Interviewer: A tyrosine stands out on one helix of this target, an acyl carrier protein from Actinomycetota, with several nanobody residues gathered around it. These are the sequences, each numbered sequentially rather than by an antibody scheme.

Target: MATQHSPADDIVYDLVSVQYHALQGAENNDKYREDAHDHAEVREFFEEVAKQDAWRAQRCHELLANLTGGGKGLG

Starting nanobody: QVKLEESGGGLVQAGRSLRLSCAASEHIDNVIGMGWFRQAPGKERESVAVIIDRGGSTSYADSVKGRFTISRDNAKKTLYLQMNSLKPEDTAVYYCAAFYLDPDRTISWGQGTQVTVSS

Predicted starting complex, target first:
């Protein structure tokens, strides 16, 4: 083993994990909305969940791109 | 003992290409993603490219975007990094990594392969 855990490696793992679960959530959401087709308020909530998952996945993508010293991490 | 094994490194002139390979000697079913990292002398290790184990989603460090491509051949259990338009600043030891879905947030690392880009 040439490497050890570091905070930077852990951050990458965590972003990959968040993105993985957001994408999994998006895959499942079609089923959730279909289950709720007769329950408008619940279905509307699932539509919002899907938007949040998509936003979360995109943010992980952007943060992973900017994690190195060459990116812009400051807002 | 069964680990990730990188290959394909070497000495190349700036502007040329290399393709790194990372062979997994075992099943990689419990991963959430894989990636390539690099460490230049005197610097901290940094992520270069990751591929998420969902839909083939990929992310790249800004410094390599448009030049490097990560891909995976699941049948061969092999991760690749195509490195085009290499620059001297790409000189580093490149490590393959797999991110496991487990409570310890386990990262498995290869031994690394040296890439040296001469101007």
């Amino acid at each position: 083993m040439a490497t050890q855990h570091s905070p930077a490696d852990d951050i990458v793992y965590d972003l990959v994990s968040v993105q993985y679960h957001a994408l999994q959530g998006a895959e499942n959401n079609d089923k959730y909305r279909e289950d709720a087709h007769d329950h408008a308020e619940v279905r509307e909530f699932f539509e919002e969940v899907a938007k949040q998952d998509a936003w979360r996945a995109q943010r992980c993508h952007e943060l992973l791109a900017n994690l190195t010293g060459g990116g812009k991490g400051l807002g | 003992q069964v680990k990730l094994e990188e290959s394909g490194g070497g000495l190349v002139q700036a502007g040329r290409s290399l393709r790194l390979s990372c062979a997994a000697s075992e099943h990689i079913d419990n991963v959430i993603g894989m990636g390539w990292f690099r460490q230049a002398p005197g610097k901290e290790r940094e992520s270069v490219a990751v591929i998420i184990d969902r839909g083939g989603s990929t992310s790249y460090a800004d410094s390599v975007k448009g030049r490097f491509t990560i891909s995976r051949d699941n049948a061969k259990k092999t991760l690749y990094l195509q490195m085009n338009s290499l620059k001297p600043e790409d000189t580093a030891v490149y490590y393959c990594a797999a991110f496991y879905l487990d409570p310890d947030r386990t990262i498995s690392w290869g031994q690394g392969t040296q890439v040296t880009v001469s101007s």

How do they meet?

Designer: Every structure and outcome here is computed, not measured. That tyrosine is the target's Tyr13, contacted by the binder's CDR1 and CDR3. CDR2 lies farther along the helix, around target Tyr20, while the framework covers target Val12.

Interviewer: The first mutant is I32F/Y100R/D102S. In the binder, Ile32 of CDR1 rests on target Tyr13, Val16, Ser17 and Tyr20. In CDR3, Tyr100 hydrogen-bonds to Tyr13 through its backbone, and Asp102 grazes it. What happens?

Designer: Predicted affinity decreases sharply, and no reliable pose emerges. Phenylalanine may crowd the helix, but the three edits cannot be separated.

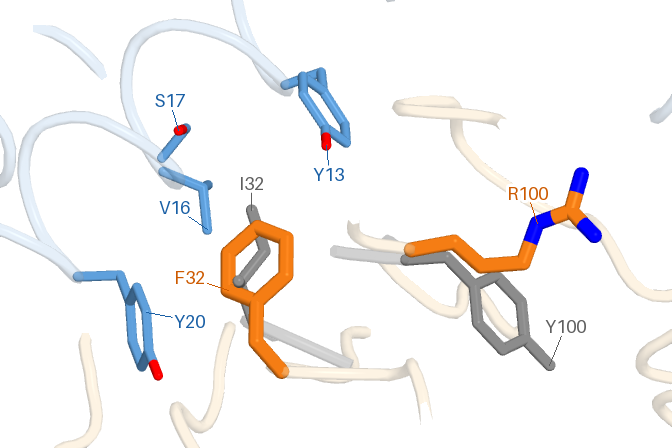
I32F and Y100R near target Tyr13, Val16, Ser17 and Tyr20, with old side chains gray, new ones orange and target residues blue. The close-ups each come from a single predicted structure, whose polar contacts are dashed; a bond that most other predictions lack is treated as absent in the text.

Interviewer: What about I107T? The binder's Ile107, in CDR3, lies against target His5, Asp9 and Tyr13.

Designer: Predicted affinity decreases, and the placement becomes uncertain. Threonine is smaller and more polar, so it probably covers the tyrosine less well.

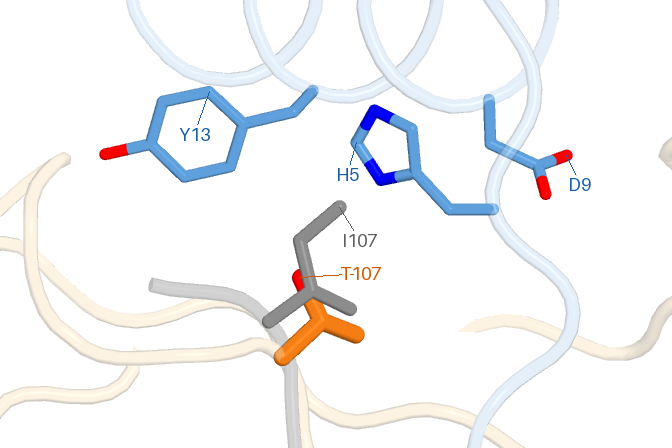
I107T beside target His5, Asp9 and Tyr13.

Interviewer: Next is D53F/R54W/Y100W. In CDR2, Asp53 touches target Tyr20. Arg54 hydrogen-bonds to that tyrosine, contacts Leu23 and Gln24, and forms a salt bridge with Glu27. Tyr100 has its backbone bond.

Designer: Predicted affinity is about the same, so the starting design remains the current lead. Trp54 lies along the same four target residues and hydrogen-bonds to Glu27, Phe53 only brushes Tyr20, and Trp100 keeps the backbone bond. The salt bridge seems replaceable.

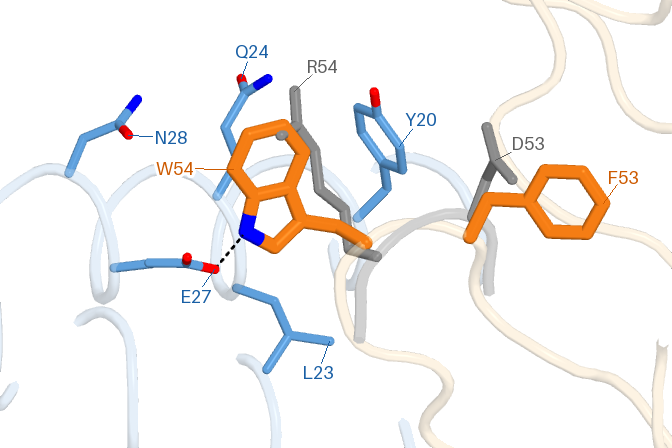
R54W and D53F near target Tyr20, Leu23, Gln24 and Glu27.

Interviewer: And I32L/S59N? Ile32 sits between the target's two tyrosines, while Ser59 in CDR2 hydrogen-bonds to target His61 and touches Leu64.

Designer: Predicted affinity increases, making this the current lead. Leu32 stays against Tyr13, Ser17 and Tyr20. Asn59 keeps serine's contacts and adds a hydrogen bond to target Gln19, which binder Ser57 gives up. Binder Asp62 also settles against target Ala65. An amide bridging two helices may help, though either edit could be responsible.

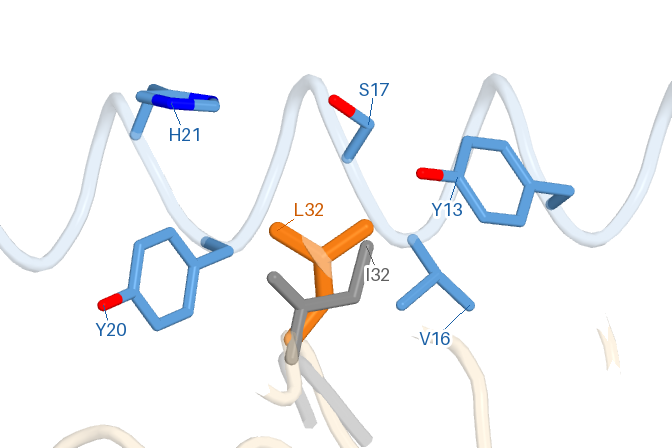
I32L among target Tyr13, Val16, Ser17 and Tyr20.

Interviewer: How does R105G fare? Arg105, in CDR3, leans on target Tyr13 and forms a salt bridge with Asp14.

Designer: There is a large decrease in predicted affinity, with no dependable pose. Glycine removes both the packing and the charge, which the loop in this form probably relies on.

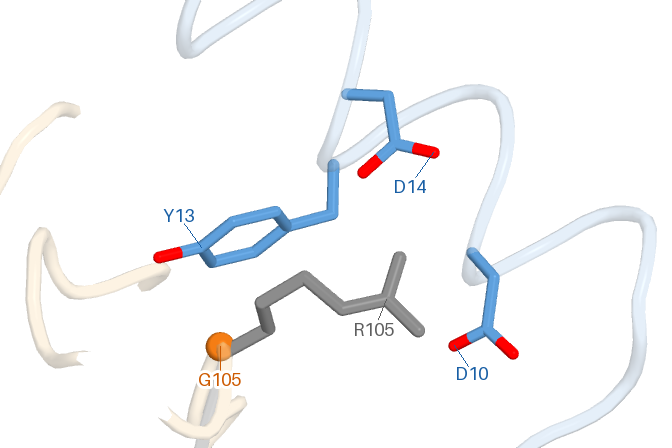
R105G overlaid on the current lead's pose, near target Asp10, Tyr13 and Asp14.

Interviewer: Then S57F, in CDR2, where the serine now only skims target Leu23.

Designer: Predicted affinity increases, and the edit joins the current lead. Phe57 packs against target Gln19, Leu23 and His61, although binder Asp53 loses contact with Tyr20. The ring likely fills space between two helices that serine leaves open.

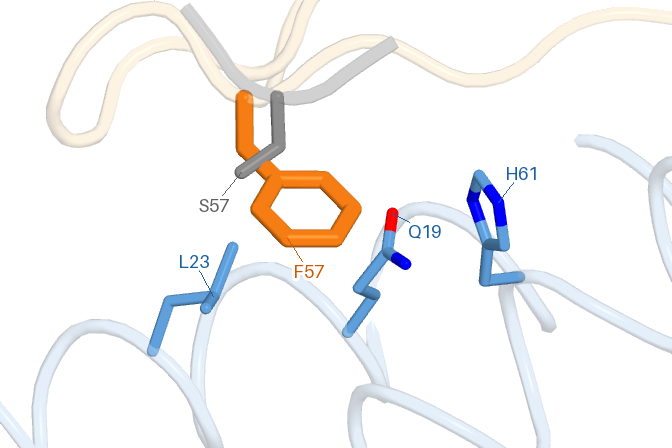
S57F beside target Gln19, Leu23 and His61.

Interviewer: Consider I28L/R54V/Y100M. Ile28 in CDR1 has no lasting target contact, Arg54 runs from target Tyr20 to Glu27, and Tyr100 bonds to Tyr13 by its backbone.

Designer: This brings an increase in predicted affinity, and all three edits enter the current lead. Val54 gives up the polar bonds but still touches Tyr20, Leu23 and Gln24, and binder Asp53 regains Tyr20. Met100 keeps the backbone bond, and Leu28 makes no steady contact. A compact nonpolar group may suit the Tyr20 and Leu23 surface, but no edit is isolated.

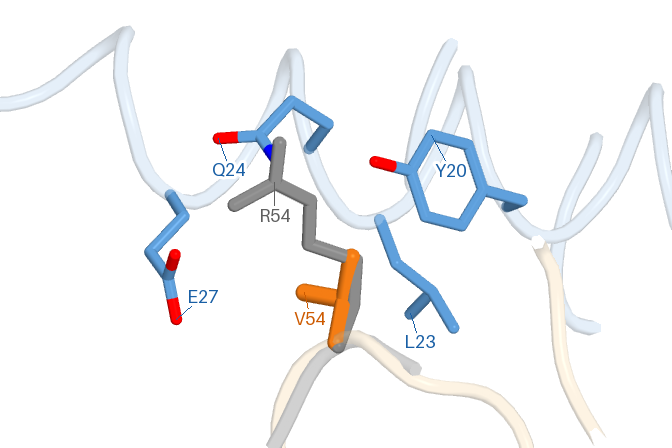
R54V near target Tyr20, Leu23, Gln24 and Glu27.

Interviewer: What does D104Y/R105G do? Asp104 in CDR3 grazes target His5, and Arg105 holds Tyr13 and Asp14.

Designer: Predicted affinity decreases steeply, and the binder finds no convincing position. Losing the arginine could be explanation enough.

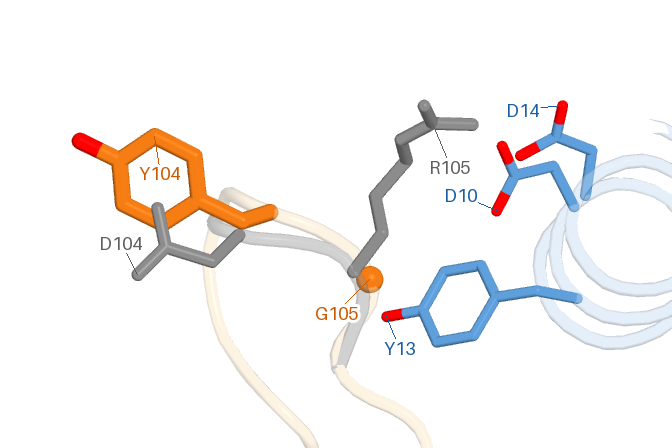
R105G and D104Y overlaid on the current lead's pose, near target Asp10, Tyr13 and Asp14.

Interviewer: And L101D/R105G? Leu101 in CDR3 lightly touches target Tyr13 and Tyr20, and Arg105 has the same partners as before.

Designer: Predicted affinity is essentially unchanged, and the current lead stays. Asp101 and Gly105 only brush Tyr13, and binder Leu32 loses a contact the lead makes with target Val16. The aspartate appears to offset the missing arginine, but the contacts do not show how.

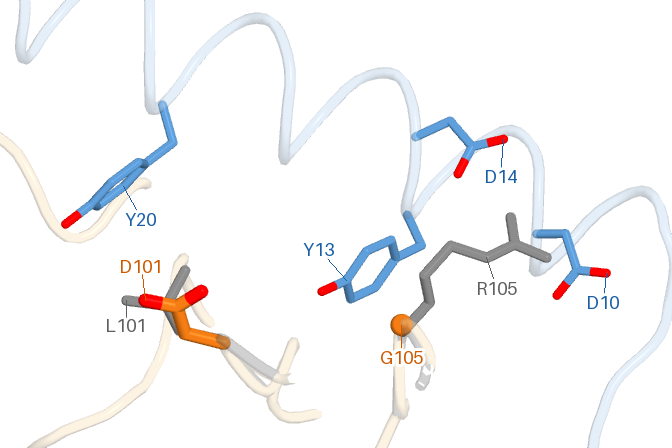
R105G and L101D near target Asp10, Tyr13, Asp14 and Tyr20.

Interviewer: M34L alters a CDR1 methionine with no steady target contact. What follows?

Designer: Predicted affinity holds level, so the edit is not kept. Leu34 also stays off the target, and binder Leu32 slips from Val16. A conservative swap outside the interface seems to matter little.

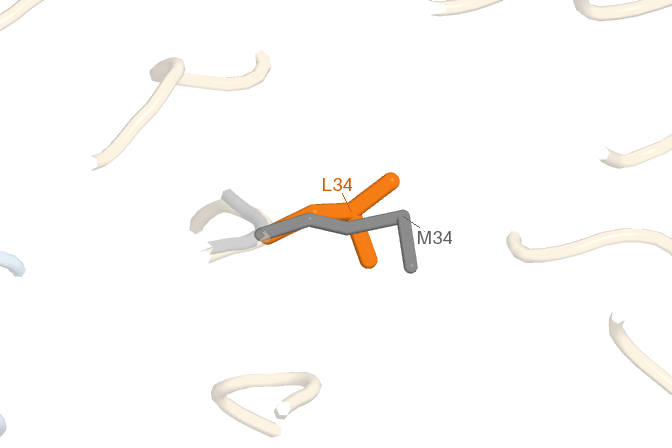
M34L, with no target residue close enough to be drawn.

Interviewer: Now D29Y/R105G. Asp29 in CDR1 makes no regular target contact, while Arg105 meets target Tyr13 and Asp14.

Designer: Predicted affinity decreases greatly. The binder adopts another pose, with Tyr29 grazing target Gly73 and Gly75, and Gly105 grazing target Ala54. These faint contacts probably reflect the loss of the original arrangement more than a useful new site.

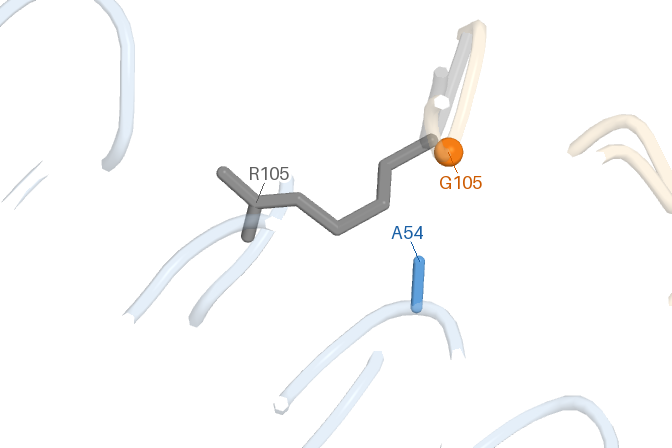
R105G near target Ala54, with the current lead overlaid on the mutant's pose.

Interviewer: What of L32H/I52D? Leu32 covers target Tyr13, Val16, Ser17 and Tyr20, and Ile52 in CDR2 covers Val16, Gln19, Tyr20 and Leu23.

Designer: The decrease in predicted affinity is large, and no trustworthy pose remains. Both edits put polar groups on a mostly nonpolar surface, and burying an aspartate is usually costly. Either or both could be the cause.

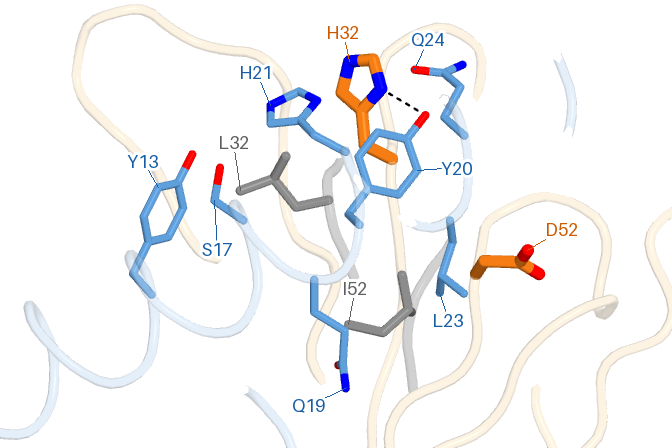
L32H and I52D near target Tyr13, Ser17, Gln19, Tyr20 and Leu23.

Interviewer: Take R105Y/T106V. Arg105 contacts target Tyr13 and Asp14, and its CDR3 neighbour Thr106 skims Tyr13.

Designer: Predicted affinity decreases markedly, leaving the pose unresolved. Tyrosine offers bulk but no positive charge for Asp14, which may be the trouble, although the valine could contribute.

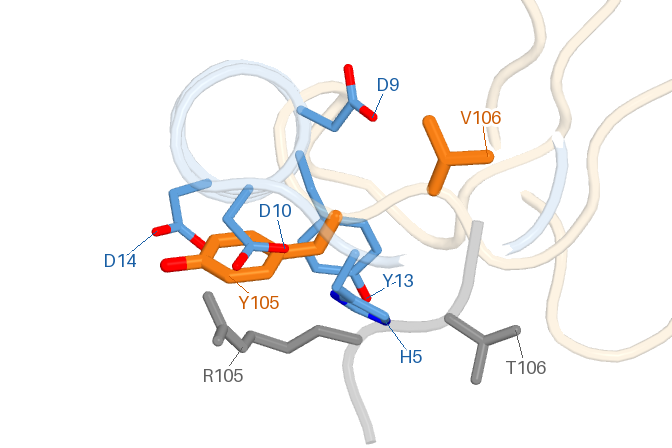
R105Y and T106V overlaid on the current lead's pose, near target Asp9, Asp10, Tyr13 and Asp14.

Interviewer: How about R105G/I107T? Both original residues lie on target Tyr13, with Arg105 also reaching Asp14 and Ile107 reaching Asp9.

Designer: Again predicted affinity decreases sharply, without a settled pose. Each edit is unfavorable alone in an earlier design, and together they presumably uncover much of the tyrosine.

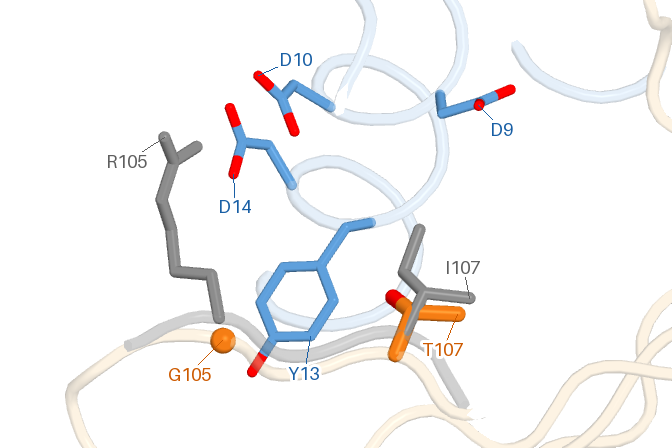
R105G and I107T overlaid on the current lead's pose, near target Asp9, Asp10, Tyr13 and Asp14.

Interviewer: And R105G alone on the current lead, where the arginine still touches target Tyr13 and Asp14?

Designer: Predicted affinity decreases by a wide margin. The binder shifts, leaving Gly105 faintly touching target Ala54. This mutant differs from L101D/R105G only at position 101, which strengthens the case that Asp101 compensates.

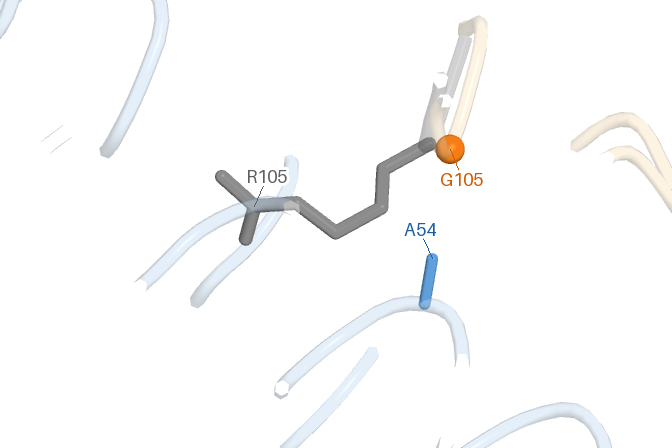
R105G beside target Ala54, with the current lead overlaid on the mutant's pose.

Interviewer: P103E/R105G replaces a CDR3 proline that has no stable target contact, along with the arginine on target Tyr13 and Asp14. What is the result?

Designer: A steep decrease in predicted affinity, and no clear pose. Apparently, adding a negative charge just anywhere in the loop does not make up for the arginine.

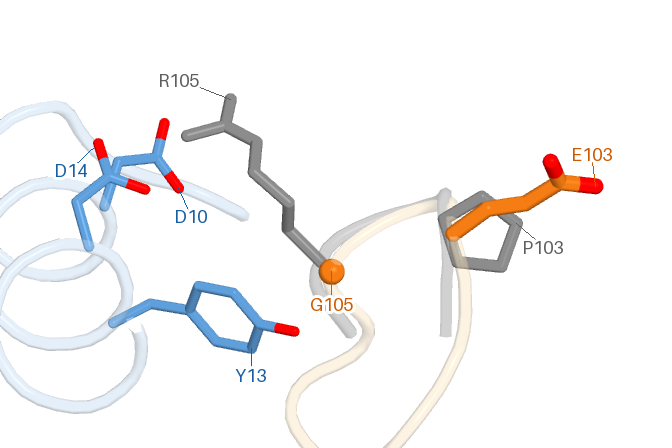
R105G and P103E overlaid on the current lead's pose, near target Asp10, Tyr13 and Asp14.

Interviewer: What about L101D/P103E/R105G? Leu101 brushes both target tyrosines, Pro103 stays clear, and Arg105 engages Tyr13 and Asp14.

Designer: Predicted affinity barely moves, so the current lead stands. Asp101 and Gly105 graze Tyr13, Glu103 makes no steady contact, and binder Leu32 leaves Val16. Asp101 again seems to compensate, perhaps through loop shape, since it forms no new bond to the target.

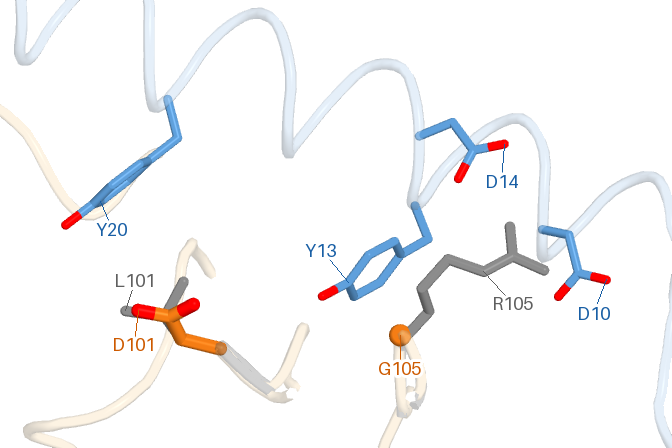
R105G and L101D near target Asp10, Tyr13, Asp14 and Tyr20.

Interviewer: Which design is best overall?

Designer: The one carrying I28L/I32L/R54V/S57F/S59N/Y100M, with a confidently modelled interface and a large increase in predicted affinity over the start.

Its sequence: QVKLEESGGGLVQAGRSLRLSCAASEHLDNVLGMGWFRQAPGKERESVAVIIDVGGFTNYADSVKGRFTISRDNAKKTLYLQMNSLKPEDTAVYYCAAFMLDPDRTISWGQGTQVTVSS

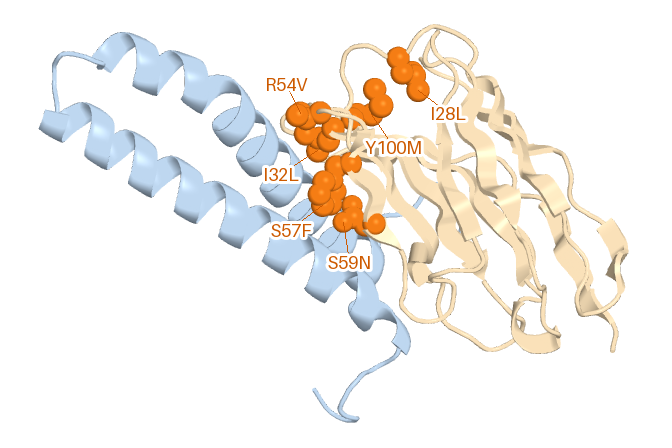
The final complex, with the target pale blue, the binder pale orange and side chains that differ from the start as orange spheres.

Interviewer: So what does this target want from a binder?

Designer: The predictions favor nonpolar cover along the helix bearing target Val12, Tyr13, Val16, Tyr20 and Leu23. Binder Leu32, Ile52, Val54, Phe99 and Ile107 supply much of it, supported by Phe37 and Val50. Between the helices, they favor an aromatic ring at binder position 57 and, less certainly, an amide at 59 that reaches target Gln19 and His61. Position 100 bonds through its backbone and accepts tyrosine, tryptophan or methionine.

At the acidic end, binder Arg45 pairs with target Asp9 and Arg105 with Asp14, whereas a salt bridge to Glu27 looks dispensable. The predictions disfavor threonine at binder position 107, polar replacements at 32 and 52 together, and removing Arg105. That removal is tolerated only alongside Asp101, and even then brings no gain.